The target is a metal-dependent transcriptional regulator from Micrococcaceae.

Target sequence: MTTSEEDYLKALYALSEWDSHPIGTGELADQLGLSPASVTAMVRKLAAKHLVDFVPRGAISLSQSGRAAALNVVRRHRLLETFLSRELGYGWDEVHDEAERLEHTVSERFINALDERLGFPRSDPHGDAIPDAHGEHRPNQATRLDHF

Starting binder sequence: QRRISFYGFYRRVRGDRDVRGITPADIRVPPSPVREHPEDYLAMTEELIRRVRSERFREALRRFREYILRLLQ

Co-folded model of the target and the binder:
Amino acid sequence: MTTSEEDYLKALYALSEWDSHPIGTGELADQLGLSPASVTAMVRKLAAKHLVDFVPRGAISLSQSGRAAALNVVRRHRLLETFLSRELGYGWDEVHDEAERLEHTVSERFINALDERLGFPRSDPHGDAIPDAHGEHRPNQATRLDHF
Amino acid sequence: QRRISFYGFYRRVRGDRDVRGITPADIRVPPSPVREHPEDYLAMTEELIRRVRSERFREALRRFREYILRLLQ
Repeated sequence: MTTSEEDYLKALYALSEWDSHPIGTGELADQLGLSPASVTAMVRKLAAKHLVDFVPRGAISLSQSGRAAALNVVRRHRLLETFLSRELGYGWDEVHDEAERLEHTVSERFINALDERLGFPRSDPHGDAIPDAHGEHRPNQATRLDHF
Repeated sequence: QRRISFYGFYRRVRGDRDVRGITPADIRVPPSPVREHPEDYLAMTEELIRRVRSERFREALRRFREYILRLLQ
């Protein structure tokens, strides 16, 4: 699976993490900062690999295997952010970009070693839940910005 | 009917990405990280207040800032 494919699966997961809803190519393009044409082409490729499904009105959902792959990338990303913050002194606003650079290249052994070193953290520096090694995920509670 | 994390929205605004159509109701704020890192959330919120173009958004952000300031007391 390519770096680009992993970014797409992670984005699809992130868009539905707090509240399930149909995801269109426009919403995915906005999330990724890419053109709608590029997004459409990649979504078709992912569908051919059985990583995503089209649902009514052309919306996109993760397949079961696509969700498992997405959670694996999300776990790598959120563990890396936690390590960078706790152990390497990265600022809260700096960890995301570095984790993005690293998440596609680190091995499962490396990530599992980080997980253990950090004490199997449940949340990253932004409060997002970290999937465990088995893909189990417990979404954090969240409040709408307009409810404060 | 978007659902966007507070940090995700901050990154979009900071990166000059298109945020038209996003409303305060679309933004999700996890309460535990705000309590653990109120100064970081304050800094992000103040930057957002300066950058957003919508008064509806700015007002929602000001109320959130008041919440954070109470945590800092």

All structures and changes in binding described here are computational predictions, and none has been confirmed by measurement.

## Step 1: R2K

R2K is predicted to bind about as well as the starting design. The binder's R2, in a loop, only grazes the target's E27, and lysine finds no lasting partner. Trading one positive side chain for another seems to matter little here, and the starting sequence remains the working design.

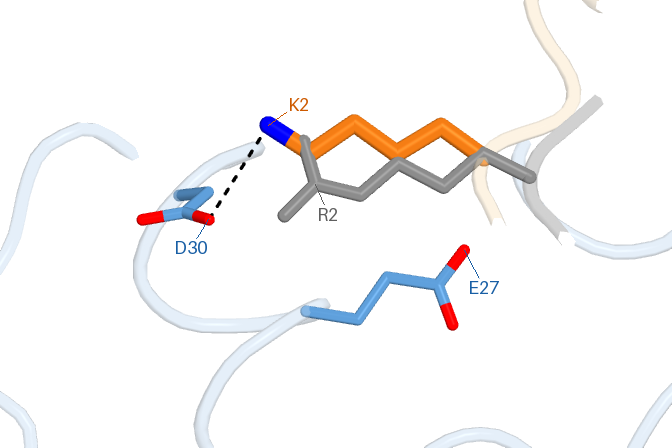
R2K near the target's E27 and D30, with the old side chain in gray, the new one in orange and target residues in blue. These views use one predicted model apiece and draw its polar contacts as dashes; only those that persist from model to model count as bonds in the text.

## Step 2: R20S

With R20S, predicted binding holds steady against the working design. Neither arginine nor serine at this loop position stays in contact with the target, which probably explains the indifference. The substitution is not retained.

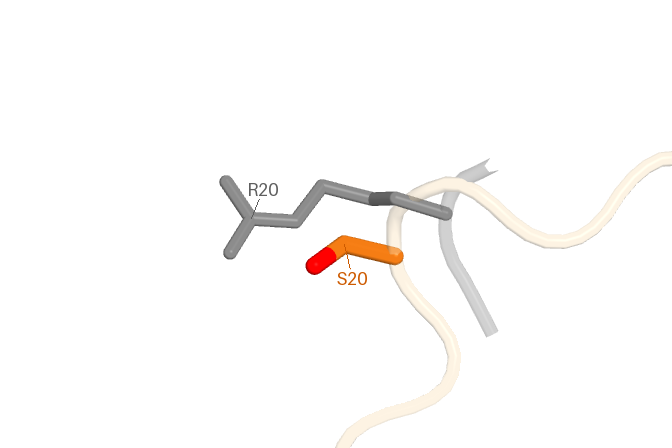
R20S, with no target residue close enough to be drawn.

## Step 3: M44H

For M44H, predicted binding to the target is far lower. M44, in the binder's third helix, rests against the target's W92, whereas the histidine variant yields no reliable bound structure. A flexible, nonpolar methionine plausibly fits the indole better than a rigid, polar ring, and it stays.

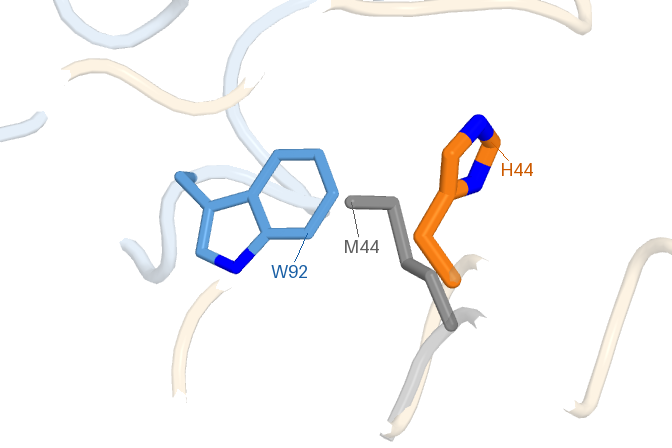
M44H beside the target's W92.

## Step 4: R2H, D26L, V29I and Y41F

The computed verdict on R2H, D26L, V29I and Y41F together is improved binding. In the binder's loops, H2 lies against the target's H21 and hydrogen-bonds to it, while position 26 remains free of stable contact. I29 preserves valine's backbone hydrogen bond to the target's T143 and its nonpolar contact with L145 and F148. In the third helix, F41 gives up tyrosine's contact with the target's W92 and just brushes H126.

Elsewhere, the binder's R3 gains a backbone hydrogen bond to the target's D19, and its P24 and A60 meet the target's L145 as F6 withdraws. No single substitution can be credited, and all four enter the working design.

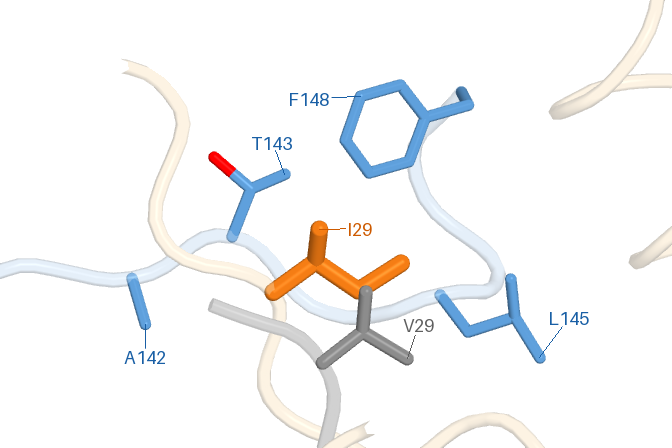
V29I among the target's A142, T143, L145 and F148.

## Step 5: F57W

Predicted binding with F57W worsens sharply. F57, in the binder's fourth helix, is among the nonpolar residues surrounding the target's L145. With tryptophan, the complex cannot be modelled with confidence, perhaps because the larger ring overfills this space. Phenylalanine is kept.

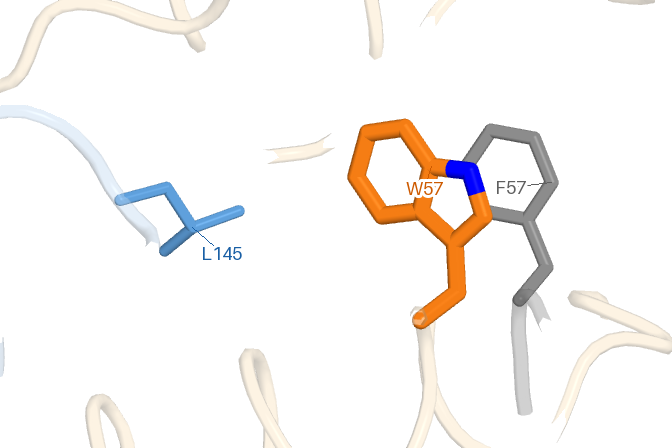
F57W beside the target's L145.

## Step 6: Y67I

Y67I is a probable impairment to binding. Isoleucine at this fourth-helix position still touches the target's F148, as tyrosine does, and the binder's R63 joins it there. The contacts alone do not explain the decline, although a branched side chain may match F148 less well than an aromatic ring. Y67 stays.

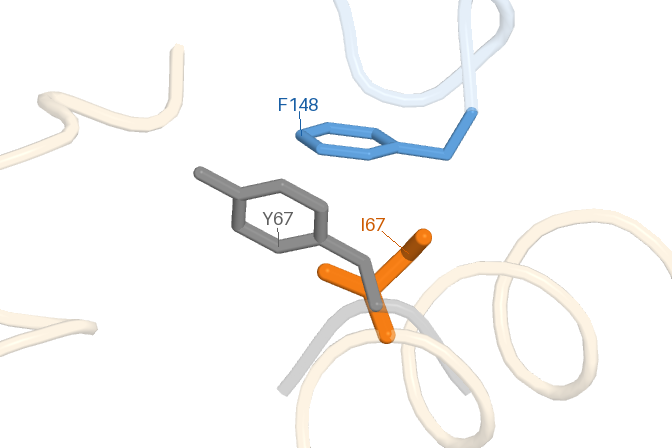
Y67I beside the target's F148.

## Step 7: R28Q

R28Q is predicted to bind much more tightly than the working design. The binder's loop residue R28 lies against the target's W18, A142 and R144, bringing its positive charge close to that of R144. Glutamine keeps only the W18 contact, and the binder's R17 gains a hydrogen bond to the target's Q31. Relief of charge repulsion is the likely benefit, apparently outweighing the lost packing. R28Q is carried forward.

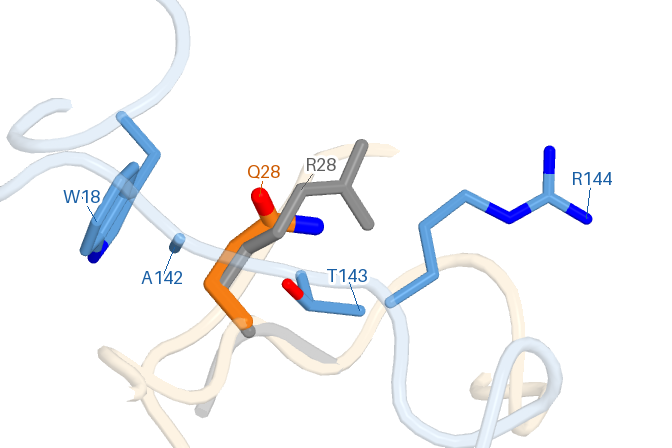
R28Q with the target's W18, A142, T143 and R144.

## Step 8: P24E

With P24E, predicted binding deteriorates relative to the working design. Both residues contact the target's L145 and D146, but glutamate loses the backbone hydrogen bond that proline now makes with L145. Proline's rigidity may hold this binder loop in position, and an acid next to D146 may add repulsion.

The binder's R17 also trades its salt bridge to the target's D30 and its hydrogen bond to Q31 for a bond to the Q31 backbone. Its R63 bonds to the backbone of the target's F148, while its A43 leaves the target's W92. P24 is retained.

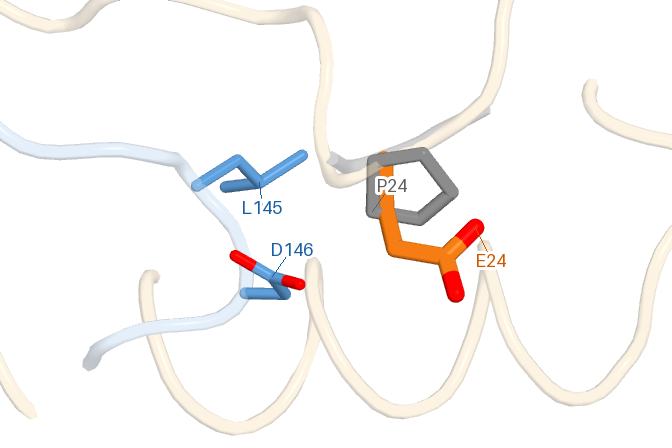
P24E beside the target's L145 and D146.

## Step 9: P24Q and L61F

For P24Q with L61F, predicted binding is lower. Glutamine still touches the target's L145 but loses both the backbone bond to it and the D146 contact. F61, in the fourth helix, meets L145 as leucine does, yet the binder's F57 no longer reaches it, possibly through crowding. The two effects cannot be separated, though the backbone bond has now disappeared with both a charged and a neutral replacement for proline. Neither substitution is kept.

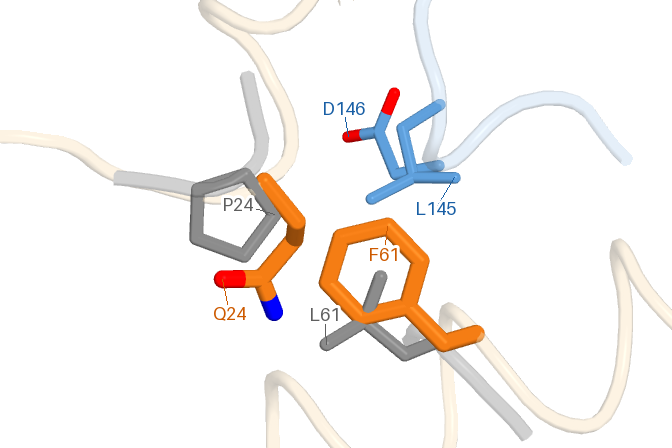
P24Q and L61F with the target's L145 and D146.

## Step 10: R14K

The computed verdict on R14K is an improvement in binding. R14, in the binder's first helix, by now only skims the target's D93, and lysine makes no persistent contact. The binder's F41 settles against the target's H126, which may help, but the local contacts offer no clear explanation. R14K joins the working design.

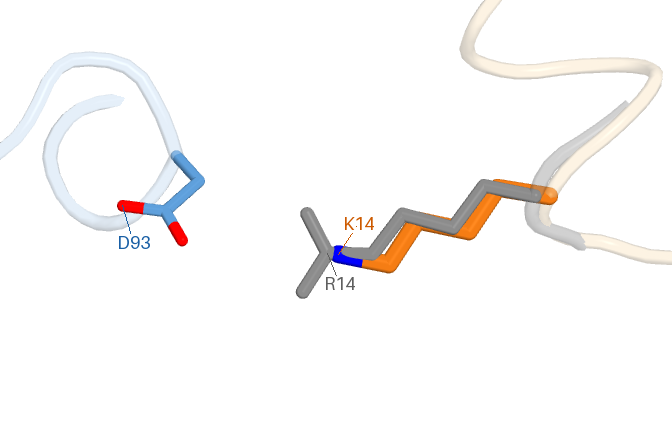
R14K near the target's D93.

## Step 11: R3P

Predicted binding with R3P falls steeply. The binder's loop residue R3 hydrogen-bonds to the backbone of the target's W18, forms a salt bridge with D19, and bonds to D19 through its own backbone. Proline, lacking both a charge and a backbone NH, still touches these residues but makes none of those bonds, which likely accounts for the drop.

New hydrogen bonds from the binder's H2 to the target's D19 and from its R17 to the target's Q31 backbone do not compensate, and R17 loses its salt bridge to the target's D30. R3 stays.

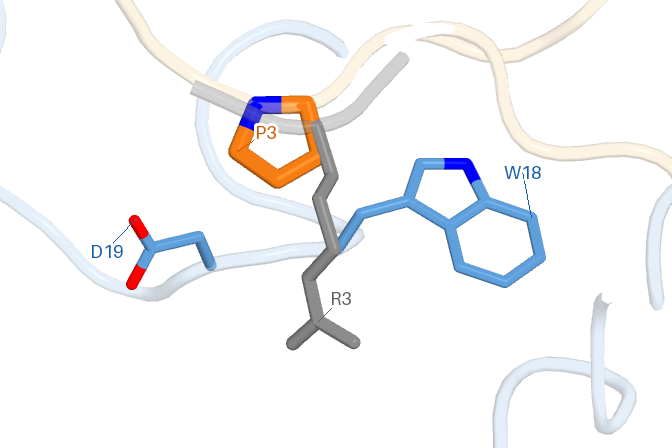
R3P beside the target's W18 and D19.

## Step 12: L61Q

L61Q is expected to impair binding severely. Glutamine still reaches the target's L145, but it brings a polar amide into a nonpolar cluster, where its hydrogen-bonding groups probably go unsatisfied. The salt bridge between the binder's R17 and the target's D30 also disappears. Leucine is retained.

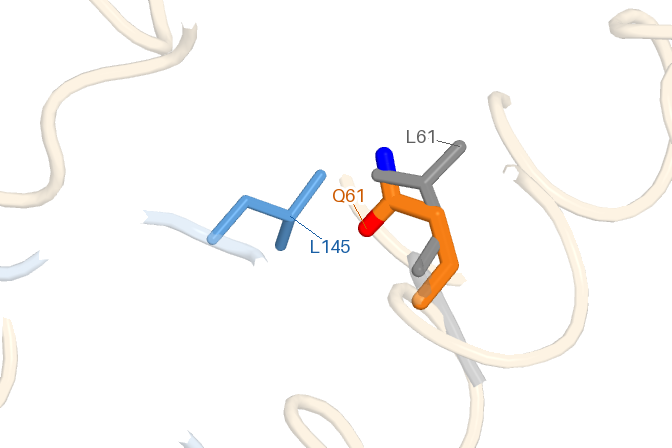
L61Q beside the target's L145.

## Step 13: Y67L

Y67L is predicted to bind much more loosely than the working design. Leucine maintains contact with the target's F148, but the binder's F41 parts from the target's H126, and its R17 exchanges the salt bridge with the target's D30 for a bond to the Q31 backbone. Together with Y67I, this suggests that an aliphatic side chain cannot replace tyrosine's ring, so Y67 remains.

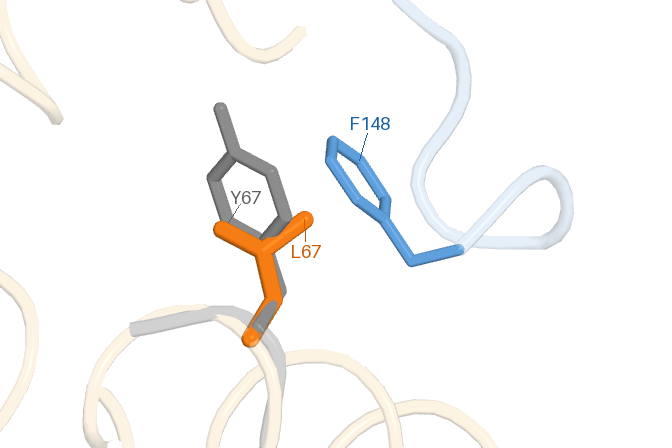
Y67L beside the target's F148.

## Step 14: R3P and R17E

With R3P and R17E, predicted binding deteriorates greatly. Proline again removes the bonds to the target's W18 and D19. In the binder's loop, R17 has a salt bridge and a hydrogen bond to the target's D30 and a hydrogen bond to Q31, whereas glutamate, sharing the charge of D30, holds no contact. Since R3P alone causes a large predicted loss, the cost of R17E is unknown. Both are discarded.

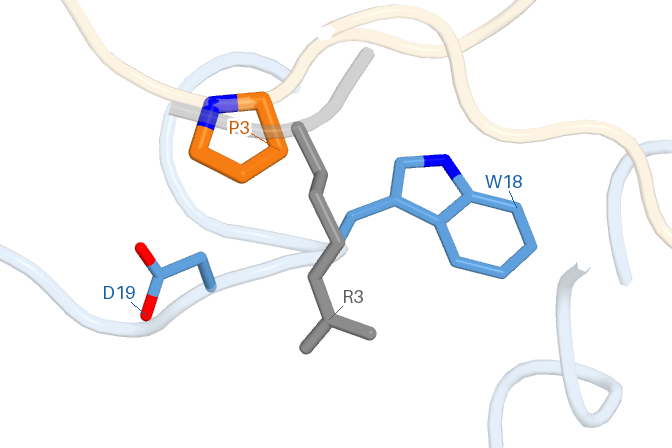
R3P, one of this step's substitutions, with the target's W18 and D19.

## Step 15: I4Q and S32A

For I4Q with S32A, predicted binding is higher. The binder's loop position 4 only grazes the target's W18 before and after, and position 32, in the second helix, has no stable contact in either form. The contacts therefore do not explain the gain. Glutamine may suit an exposed site and alanine may favor the helix, but neither is tested alone. Both are carried forward.

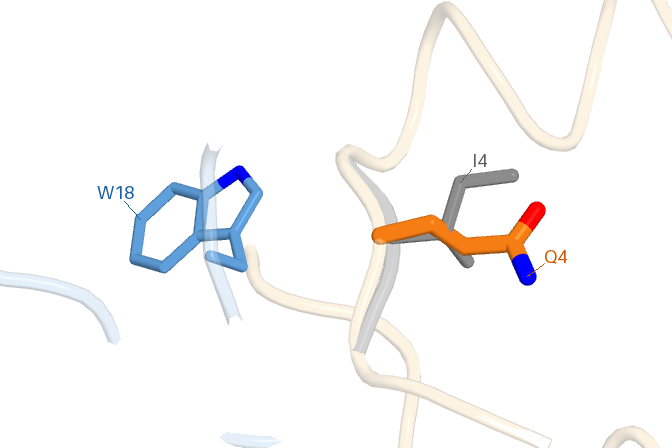
I4Q near the target's W18.

## Step 16: R3E and Y10F

The computed verdict on R3E with Y10F is much weaker binding. E3 touches the target's W18 but loses the hydrogen bond to it and every interaction with D19. In the first helix, F10 meets the target's W92 as tyrosine does. The binder's H2 gains a bond to the target's D19, and its Q28 and P31 reach the target's A142, while its R17 stops packing against the target's D30. Reversing the charge near D19 is the likelier cause, although Y10F is not isolated. Neither is kept.

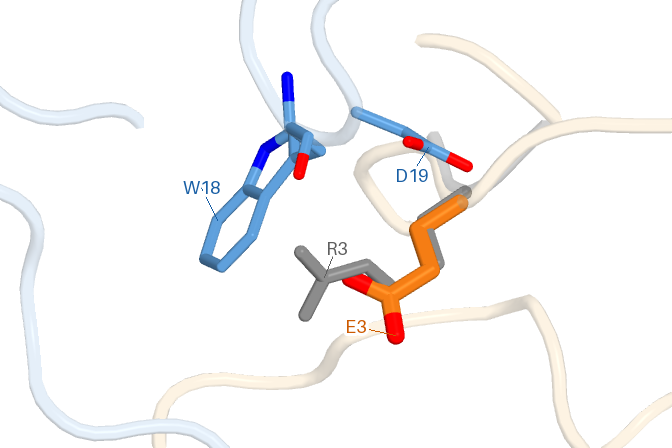
R3E beside the target's W18 and D19.

## The final design

The best design is that of step 15, carrying R2H, I4Q, R14K, D26L, R28Q, V29I, S32A and Y41F. It is predicted to bind far better than the starting design, and its interface is modelled with confidence.

Final binder sequence: QHRQSFYGFYRRVKGDRDVRGITPALIQIPPAPVREHPEDFLAMTEELIRRVRSERFREALRRFREYILRLLQ

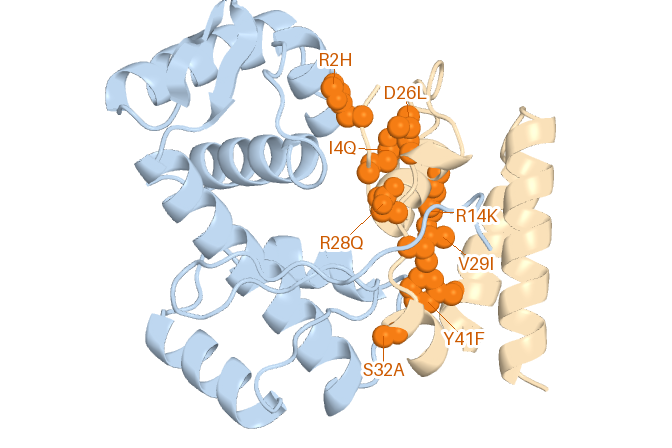
The whole final complex, with the target in pale blue, the binder in pale orange and the side chains that differ from the start as orange spheres.

## What the target asks of a binder

The predictions favor a close-fitting nonpolar surface around the target's L145 and F148, supplied by the binder's P24, I27, I29, F57, A60, L61, F64 and Y67. The binder's I27 and I29 also form backbone hydrogen bonds with the target's L145 and T143, respectively. Proline is preferred at 24, phenylalanine at 57, leucine at 61 and tyrosine at 67. The target's W92 provides another nonpolar anchor, met by the binder's Y10, D40, A43 and M44, with methionine favored at 44.

Among polar contacts, the predictions favor arginine at binder position 3, facing the target's W18 and D19, and neutral glutamine at 28, near the target's R144. The final model also pairs the binder's R12 and R17 with the target's D30, and its R11 with the target's H96, though these positions are not tested individually. The changes to avoid are like charges placed close together, polar side chains at 44 or 61, extra bulk at 57, an aliphatic residue at 67, and loss of the bonds made by R3.